User: The target is a Campylobacter phosphorelay protein: SLDKLIVNLSRDDKFQSNSLELNRIFHNIKTASQYLDLSPIAKLSAIAEDITDRLKSNRTTGVKASNELIDWLLLVADQLQGYLDDIENDEIYLRILNPKIIAIPNEIFN

The starting binder is a nanobody: EVKLVESGGGLVQPGGSLRLSCAASGSDYIIYIMGWYRQTPGKQRDLVADIALFGTTDYGDSVKGRFTISRDNTKNTVYLQMNSLKPEDTAVYYCYGWRLSGAEYWGQGTQVTVSS

Computed backbone of the complex, before any changes:
């Protein structure tokens, strides 16, 4: 699940593989959302893609995602699931953005 | 209040190049996504290219391989290098900015004309 991939960004043995996998997942959500003209999902996914691309591009050994970034990504995953639930339930409006998501963590690496 | 100021439009022959610039002024805020849309009369604005804060890009299908977007975060400026221009690229090009809050910003538009 997304939650397990995100939480394990704190582990040395999972950081690189999970950063790559998360980047692929967020890219796929972004492109599907763009095709379906779902702008809030596409924008949020693009930010998550951008951040995970920054993570996967890091080549320094021993560097992992900060706890603040992990918490932020978990909020993003919850928000994206909520948007999906709203669509599946034929809601007229997607739910509002959790305001905690607006402030991206200052420290993304440990 | 954020303002987006475009420059670099103009008239060019097919196969030529232009470079568009767009600077965000008056901003203490991060504009996470910056980019360019274009519009021809009677049509909706279409994505040309955008670029996120750390460099992730997205391009419209008709410009892939010919256009390159980049940004300089120290200047809050986005650039669009347009190569191998075609008459079909003739449009008004609008600078675009998006903040995580959902706020959107648009420039005034700059005309690009590619005449054979």
């Amino acid at each position: 699940s997304l939650d397990k991939l995100i939480v394990n960004l704190s582990r040395d043995d999972k950081f690189q593989s999970n950063s790559l996998e998360l980047n692929r997942i967020f890219h796929n959500i972004k492109t599907a959302s763009q095709y379906l003209d779902l702008s809030p999902i596409a924008k949020l996914s693009a930010i998550a893609e951008d951040i995970t691309d920054r993570l996967k591009s890091n080549r320094t050994t021993g560097v992992k995602a900060s706890n603040e970034l992990i918490d932020w990504l978990l909020l993003v995953a919850d928000q994206l699931q909520g948007y999906l639930d709203d669509i599946e339930n034929d809601e007229i409006y997607l739910r509002i953005l959790n305001p905690k998501i607006i402030a991206i963590p200052n420290e993304i690496f440990n | 209040e954020v303002k987006l100021v475009e420059s670099g439009g103009g008239l060019v022959q097919p196969g030529g190049s232009l470079r568009l610039s767009c600077a965000a002024s008056g901003s203490d805020y991060i504009i996470y996504i910056m980019g360019w849309y274009r519009q021809t009369p009677g049509k909706q604005r279409d994505l040309v290219a955008d670029i996120a804060l750390f460099g992730t890009t997205d391009y419209g299908d008709s410009v892939k391989g010919r256009f390159t977007i980049s940004r300089d975060n120290t200047k809050n400026t986005v650039y669009l290098q347009m190569n191998s221009l075609k008459p079909e690229d003739t449009a008004v090009y609008y600078c675009y900015g998006w903040r995580l809050s959902g706020a959107e910003y648009w420039g005034q538009g700059t005309q690009v004309t590619v005449s054979s």

Where do they meet?

Advisor: On a mostly helical target surface, where hydrophobic Ile47, Ile51 and Ile104 lie beside charged Lys43 and Asp50. Numbering is sequential along each chain, not by antibody convention. All structures and outcomes here are computed, not measured.

User: The first mutant changes tyrosine 32 to tryptophan in CDR1. Tyr32 packs against target Ile47, Asp50 and Ile104, and hydrogen-bonds to Asp50. Does it bind more tightly?

Advisor: Yes, far more tightly in the prediction, making it the baseline for further changes. Trp32 keeps the hydrogen bond and adds target Ile51, Ile108 and Phe109, so its larger ring probably covers this hydrophobic patch better.

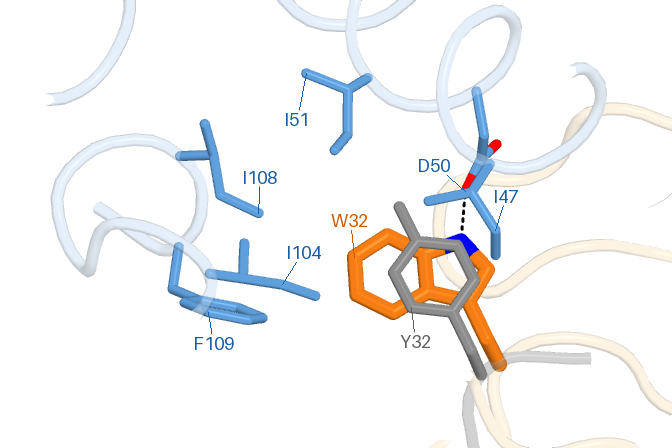
Tyrosine 32 (old, gray) to tryptophan (new, orange), with target residues including Ile47, Asp50 and Ile51 in blue. In every panel, a dashed line is a polar contact in that particular model; the text goes by what most predictions agree on, which may be fewer bonds.

User: Which way does affinity move with serine 101 to arginine? This CDR3 serine grazes target Ile102.

Advisor: Sharply downward, as modelled. No reliable pose emerges; a long, charged side chain may suit these hydrophobic surroundings poorly.

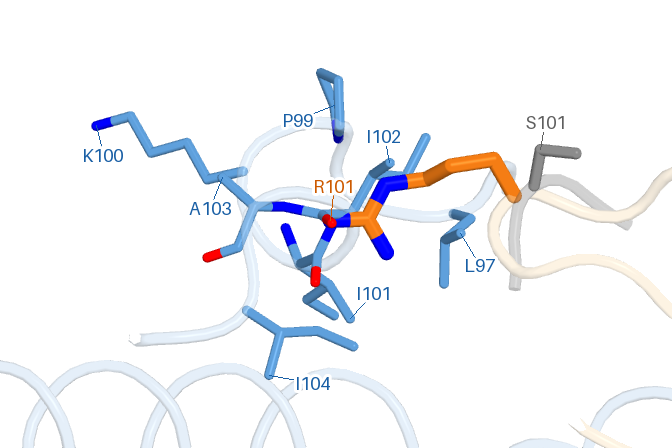
Serine 101 to arginine, overlaid on the earlier pose near target Ile102.

User: Do leucine 53 to isoleucine and tryptophan 98 to phenylalanine reduce affinity? In CDR2, Leu53 touches target Phe109 and its backbone bonds to Asp50; in CDR3, Trp98 meets target Lys43 and Ile47.

Advisor: No, predicted affinity increases, and both join the baseline. Ile53 keeps only the backbone bond, Phe98 keeps both partners, and binder Tyr37 gains a hydrogen bond to target Lys43. The smaller ring may fit better, but neither change is isolated.

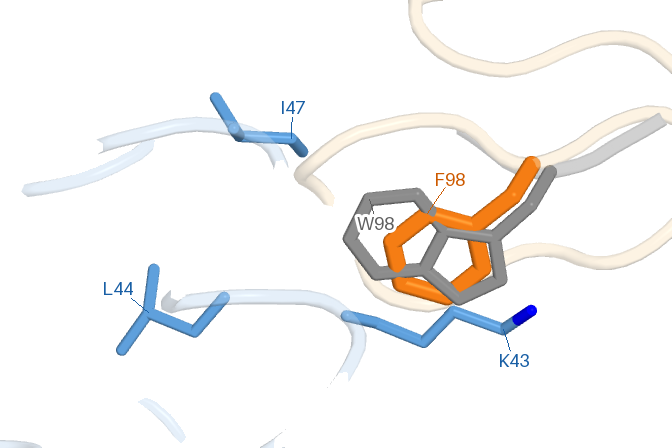
Tryptophan 98 to phenylalanine, beside target Lys43, Leu44 and Ile47.

User: CDR1's Ile33 rests against target Lys43 and Ile47. How does isoleucine 33 to aspartate compare with the baseline?

Advisor: It is predicted to bind far worse, with no dependable pose. Burying a charge against target Ile47 is probably costly.

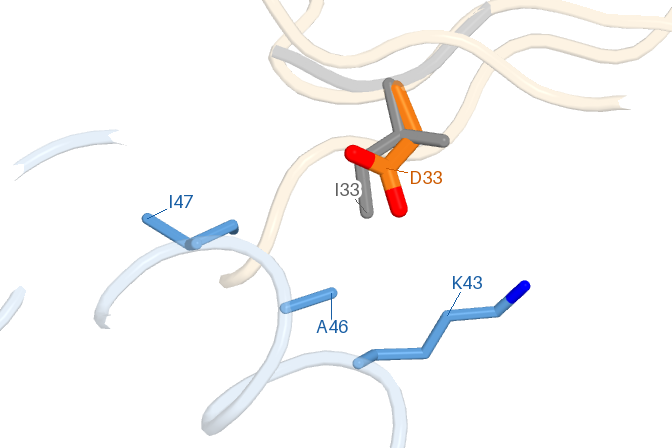
Isoleucine 33 to aspartate, overlaid on the earlier pose near target Lys43 and Ile47.

User: Binder Ser101 now packs against target Ile102. Does serine 101 to asparagine improve or spoil binding?

Advisor: Neither, by prediction, so serine stays. Asn101 keeps that contact, suggesting another small polar residue fits.

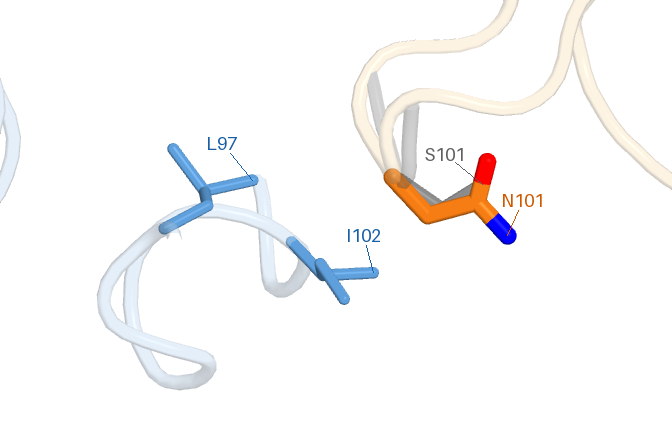
Serine 101 to asparagine, beside target Leu97 and Ile102.

User: What's the likely effect of phenylalanine 54 to lysine? This CDR2 residue contacts target Asp50, Ile51, Arg54, Ile108 and Phe109.

Advisor: A large predicted loss, with no convincing pose. Lysine probably sacrifices the ring's packing while bringing positive charge near target Arg54.

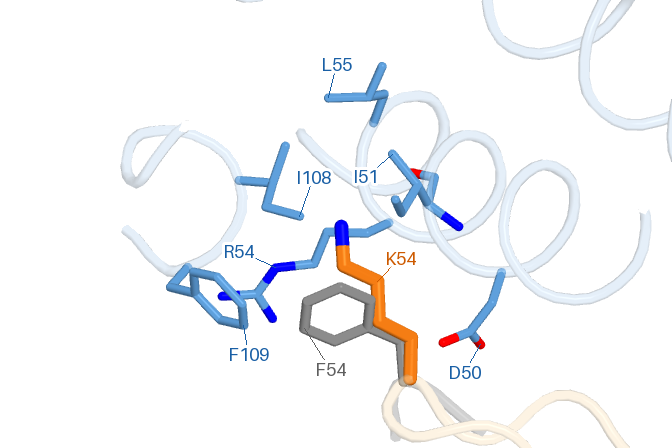
Phenylalanine 54 to lysine, overlaid on the earlier pose near target Ile51 and Arg54.

User: CDR3's Tyr96 and Ser101 touch target Lys43 and Ile102, respectively. Do tyrosine 96 to histidine and serine 101 to asparagine tighten binding?

Advisor: No, modelled binding is about as tight, and the baseline stands. Asn101 keeps its contact, while His96 only brushes target Lys43, suggesting that packing is dispensable.

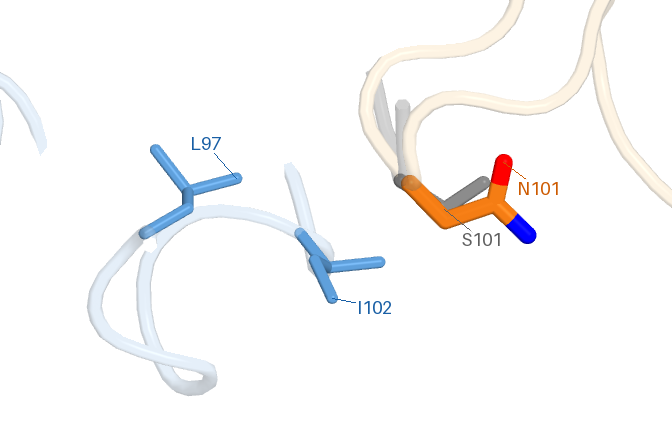
Serine 101 to asparagine, with target Leu97 and Ile102.

User: Where does affinity go with threonine 56 to leucine and threonine 57 to tyrosine? In CDR2, Thr56 touches target Glu49 and hydrogen-bonds to Asp50 through backbone and side chain; Thr57 grazes target Lys30.

Advisor: Steeply downward in the prediction, leaving no trustworthy pose. Losing the Thr56 hydroxyl is a plausible cause, though tyrosine's bulk could contribute.

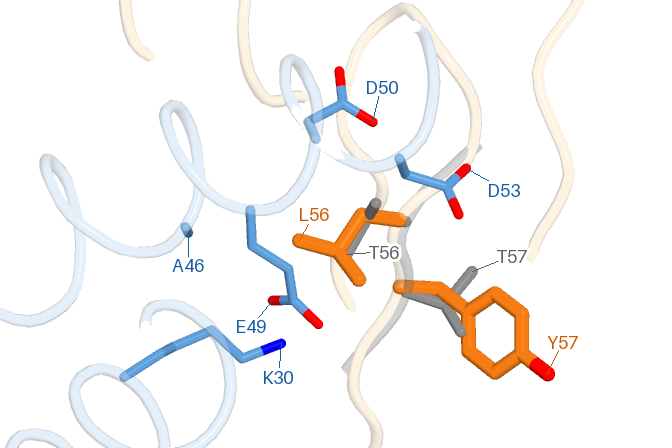
Threonine 56 to leucine and threonine 57 to tyrosine, overlaid on the earlier pose near target Lys30 and Asp50.

User: Do isoleucine 53 to histidine and phenylalanine 98 to leucine reduce affinity? Ile53's backbone bonds to target Asp50; Phe98 lies against target Lys43 and Ile47.

Advisor: Yes, computed affinity falls greatly, despite a new salt bridge from binder Glu104 to target Lys43. His53 keeps the backbone bond, but Leu98 loses target Ile47, which may be part of the cost.

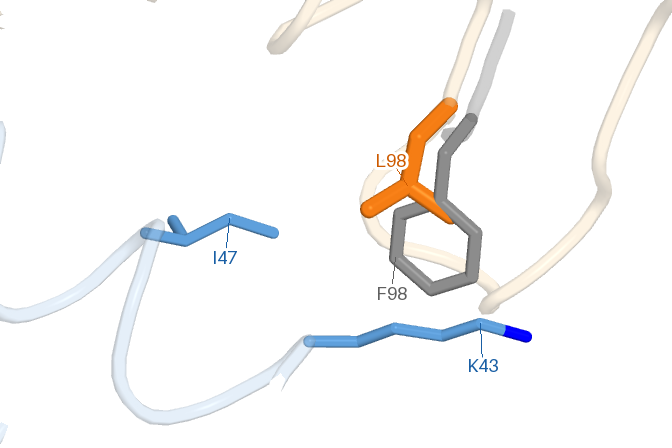
Phenylalanine 98 to leucine, beside target Lys43 and Ile47.

User: How does the binder compare after phenylalanine 54 to tryptophan and threonine 56 to leucine? Both original residues hold target Asp50.

Advisor: It is expected to bind far worse, and its placement is uncertain. The hydroxyl at 56 is again missing, and tryptophan may be too large.

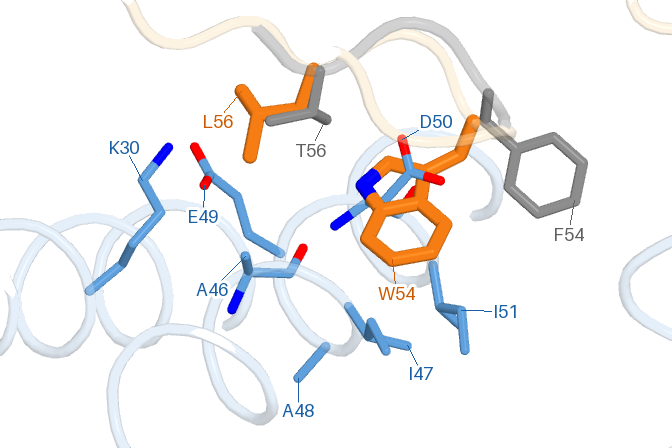
Phenylalanine 54 to tryptophan and threonine 56 to leucine, overlaid on the earlier pose near target Glu49 and Asp50.

User: CDR3's Arg99 has no lasting target contact. Does arginine 99 to alanine help or hurt?

Advisor: Neither, as predicted, so arginine stays. Ala99 makes no stable contact either, which probably explains the indifference.

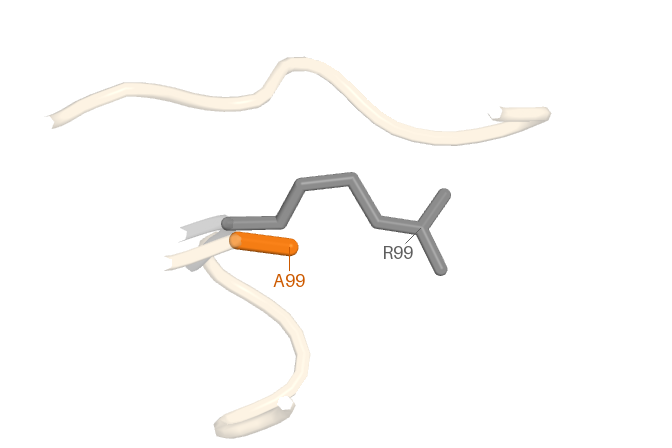
Arginine 99 to alanine, with no target residue close enough to draw.

User: What should I expect from leucine 100 to phenylalanine? This CDR3 leucine sits against target Ile47, Ile101 and Ile104.

Advisor: A large loss in predicted binding. The ring adds target Leu44 and Trp72, but binder Ile33 loses target Ile47, and binder Tyr37 and Tyr96 lose target Lys43. Its bulk seems to displace neighbouring contacts.

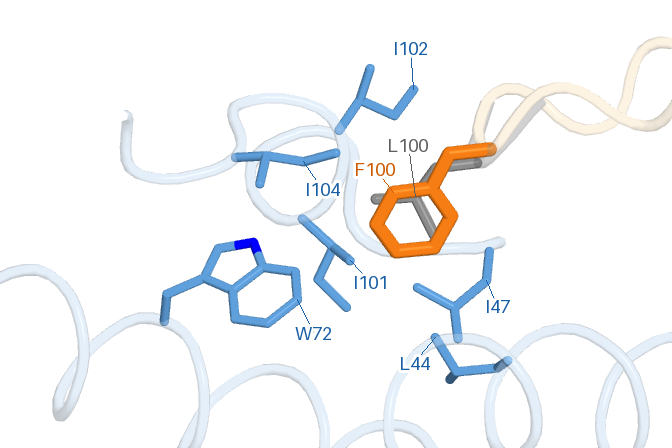
Leucine 100 to phenylalanine, among target Leu44, Ile47 and Trp72.

User: In CDR2, Ala52 packs against target Asp50, and Thr56 hydrogen-bonds to it. Do alanine 52 to asparagine and threonine 56 to asparagine give tighter binding?

Advisor: No, much weaker binding is predicted, without a settled pose. The larger side chains may crowd the aspartate, despite being polar.

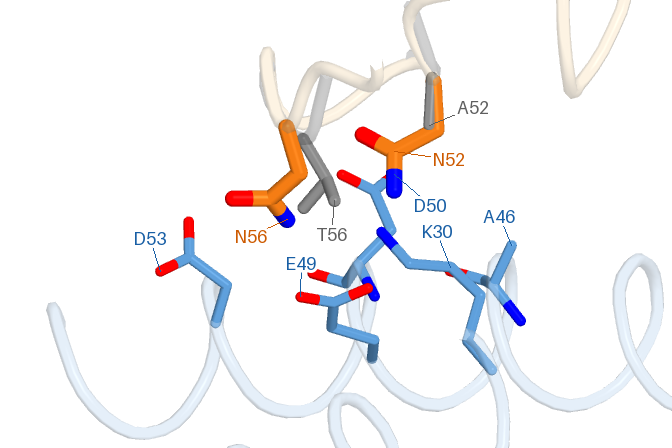
Alanine 52 to asparagine and threonine 56 to asparagine, overlaid on the earlier pose near target Asp50.

User: Which direction does affinity take with serine 101 to valine, at the contact with target Ile102?

Advisor: Downward, as computed. Val101 touches target Pro40 instead, and the binder's own Asp50 forms a salt bridge with target Lys43. The branched side chain may favor a shifted, poorer pose.

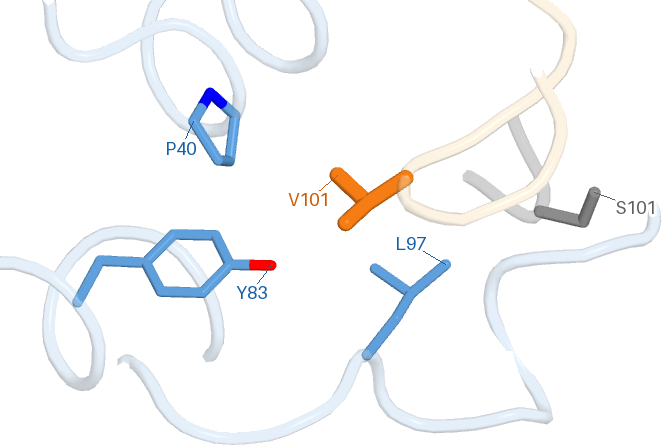
Serine 101 to valine, with the old binder overlaid on the new pose near target Pro40, Tyr83 and Leu97.

User: Do isoleucine 53 to asparagine and serine 101 to tyrosine lower affinity? The originals contact target Asp50 and Ile102, respectively.

Advisor: Yes, predicted affinity drops sharply. Both contacts survive, and Tyr101 adds target Leu97. Contacts with target Phe109 thin out, but that also happens in the neutral His96 mutant, so the cause is unclear.

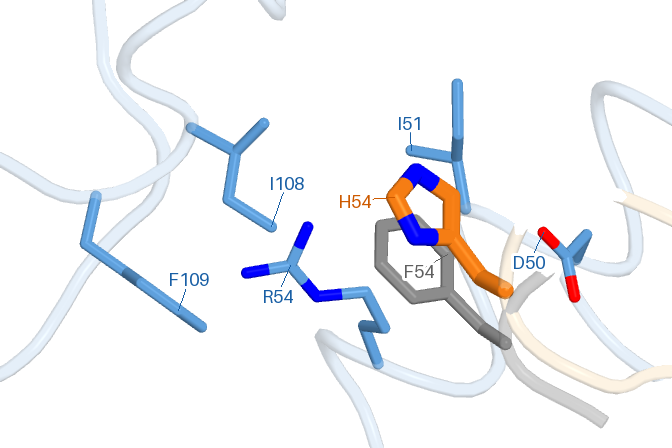
Phenylalanine 54 to histidine, a separate change discussed next, beside target Asp50, Ile51 and Arg54.

User: How does the binder fare with phenylalanine 54 to histidine and phenylalanine 98 to tryptophan? Phe54 covers the patch around target Ile51; Phe98 meets target Lys43 and Ile47.

Advisor: Far worse than the baseline in the prediction, with no reliable pose. Earlier designs dock with Trp98, so the more polar His54 is the likelier cause.

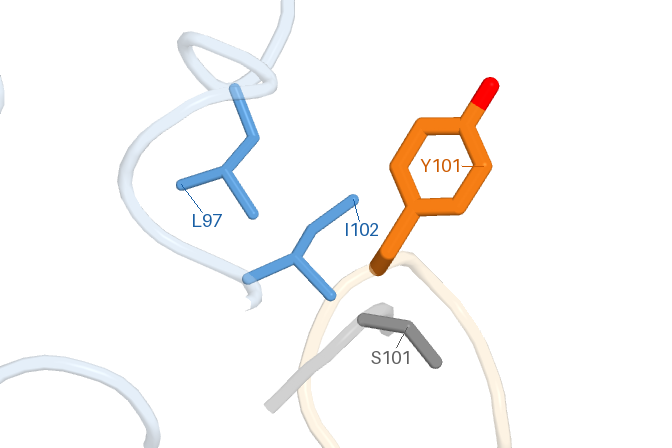
Serine 101 to tyrosine, from the preceding mutant, beside target Leu97 and Ile102.

User: Do phenylalanine 54 to leucine and glycine 55 to lysine improve or spoil binding? Both backbones hydrogen-bond to target Asp50.

Advisor: They are predicted to spoil it badly, leaving the pose unresolved. Leucine offers less packing surface, and replacing glycine may strain the turn.

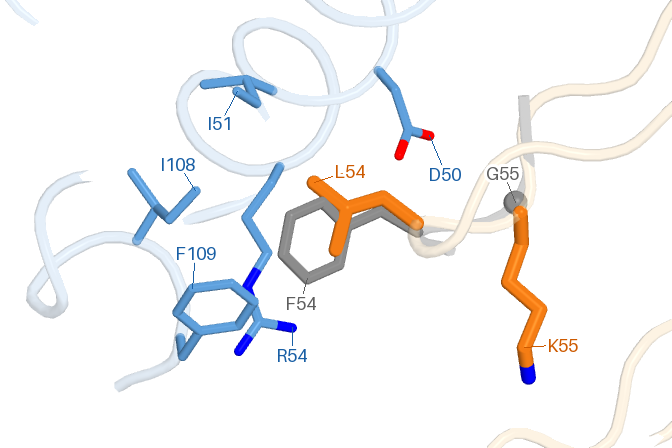
Phenylalanine 54 to leucine and glycine 55 to lysine, overlaid on the earlier pose near target Asp50 and Arg54.

User: What's the likely effect of isoleucine 53 to tyrosine with serine 101 to asparagine? Ile53's backbone bonds to target Asp50; Ser101 touches target Ile102.

Advisor: A predicted gain, and both are carried forward. Those contacts persist, binder Tyr96 hydrogen-bonds to target Lys43, and binder Leu100 reaches target Leu97. Asn101 alone is neutral, which points to Tyr53 or the pairing, though the contacts don't show why.

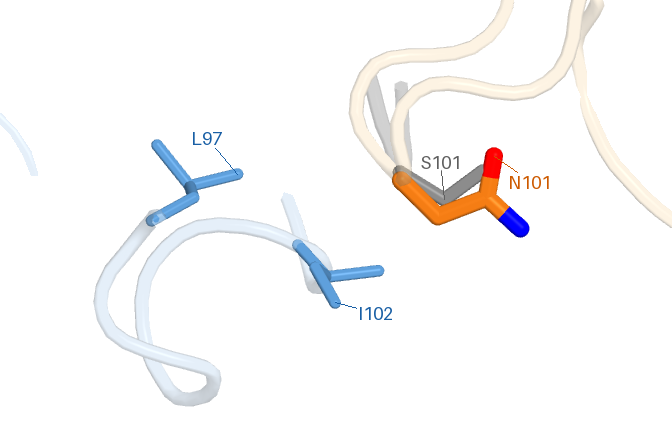
Serine 101 to asparagine, near target Leu97 and Ile102.

User: Which design is best overall?

Advisor: The one with Trp32, Tyr53, Phe98 and Asn101, predicted to bind far better than the start: EVKLVESGGGLVQPGGSLRLSCAASGSDYIIWIMGWYRQTPGKQRDLVADIAYFGTTDYGDSVKGRFTISRDNTKNTVYLQMNSLKPEDTAVYYCYGFRLNGAEYWGQGTQVTVSS

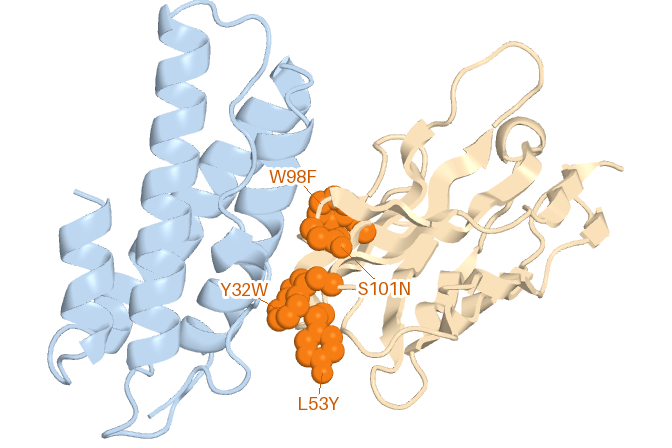
The final complex, with the target pale blue, the binder pale orange and changed side chains as orange spheres.

User: What does this target want from a binder?

Advisor: The predictions favor hydrogen bonds around target Asp50, flanked by hydrophobic packing. In the binder, that means keeping small Ala52 and Gly55, aromatic Phe54 and hydroxyl-bearing Thr56, though only Phe54 is tested alone. They also favor Trp32, Ile33, Phe98 and Leu100 around target Ile47, with tyrosine at binder position 53 and small, polar serine or asparagine at 101.

They disfavor aspartate at binder position 33, lysine at 54, a bulky ring at 100, and arginine or valine at 101. Reaching more target residues appears to help only when the neighbouring contacts survive.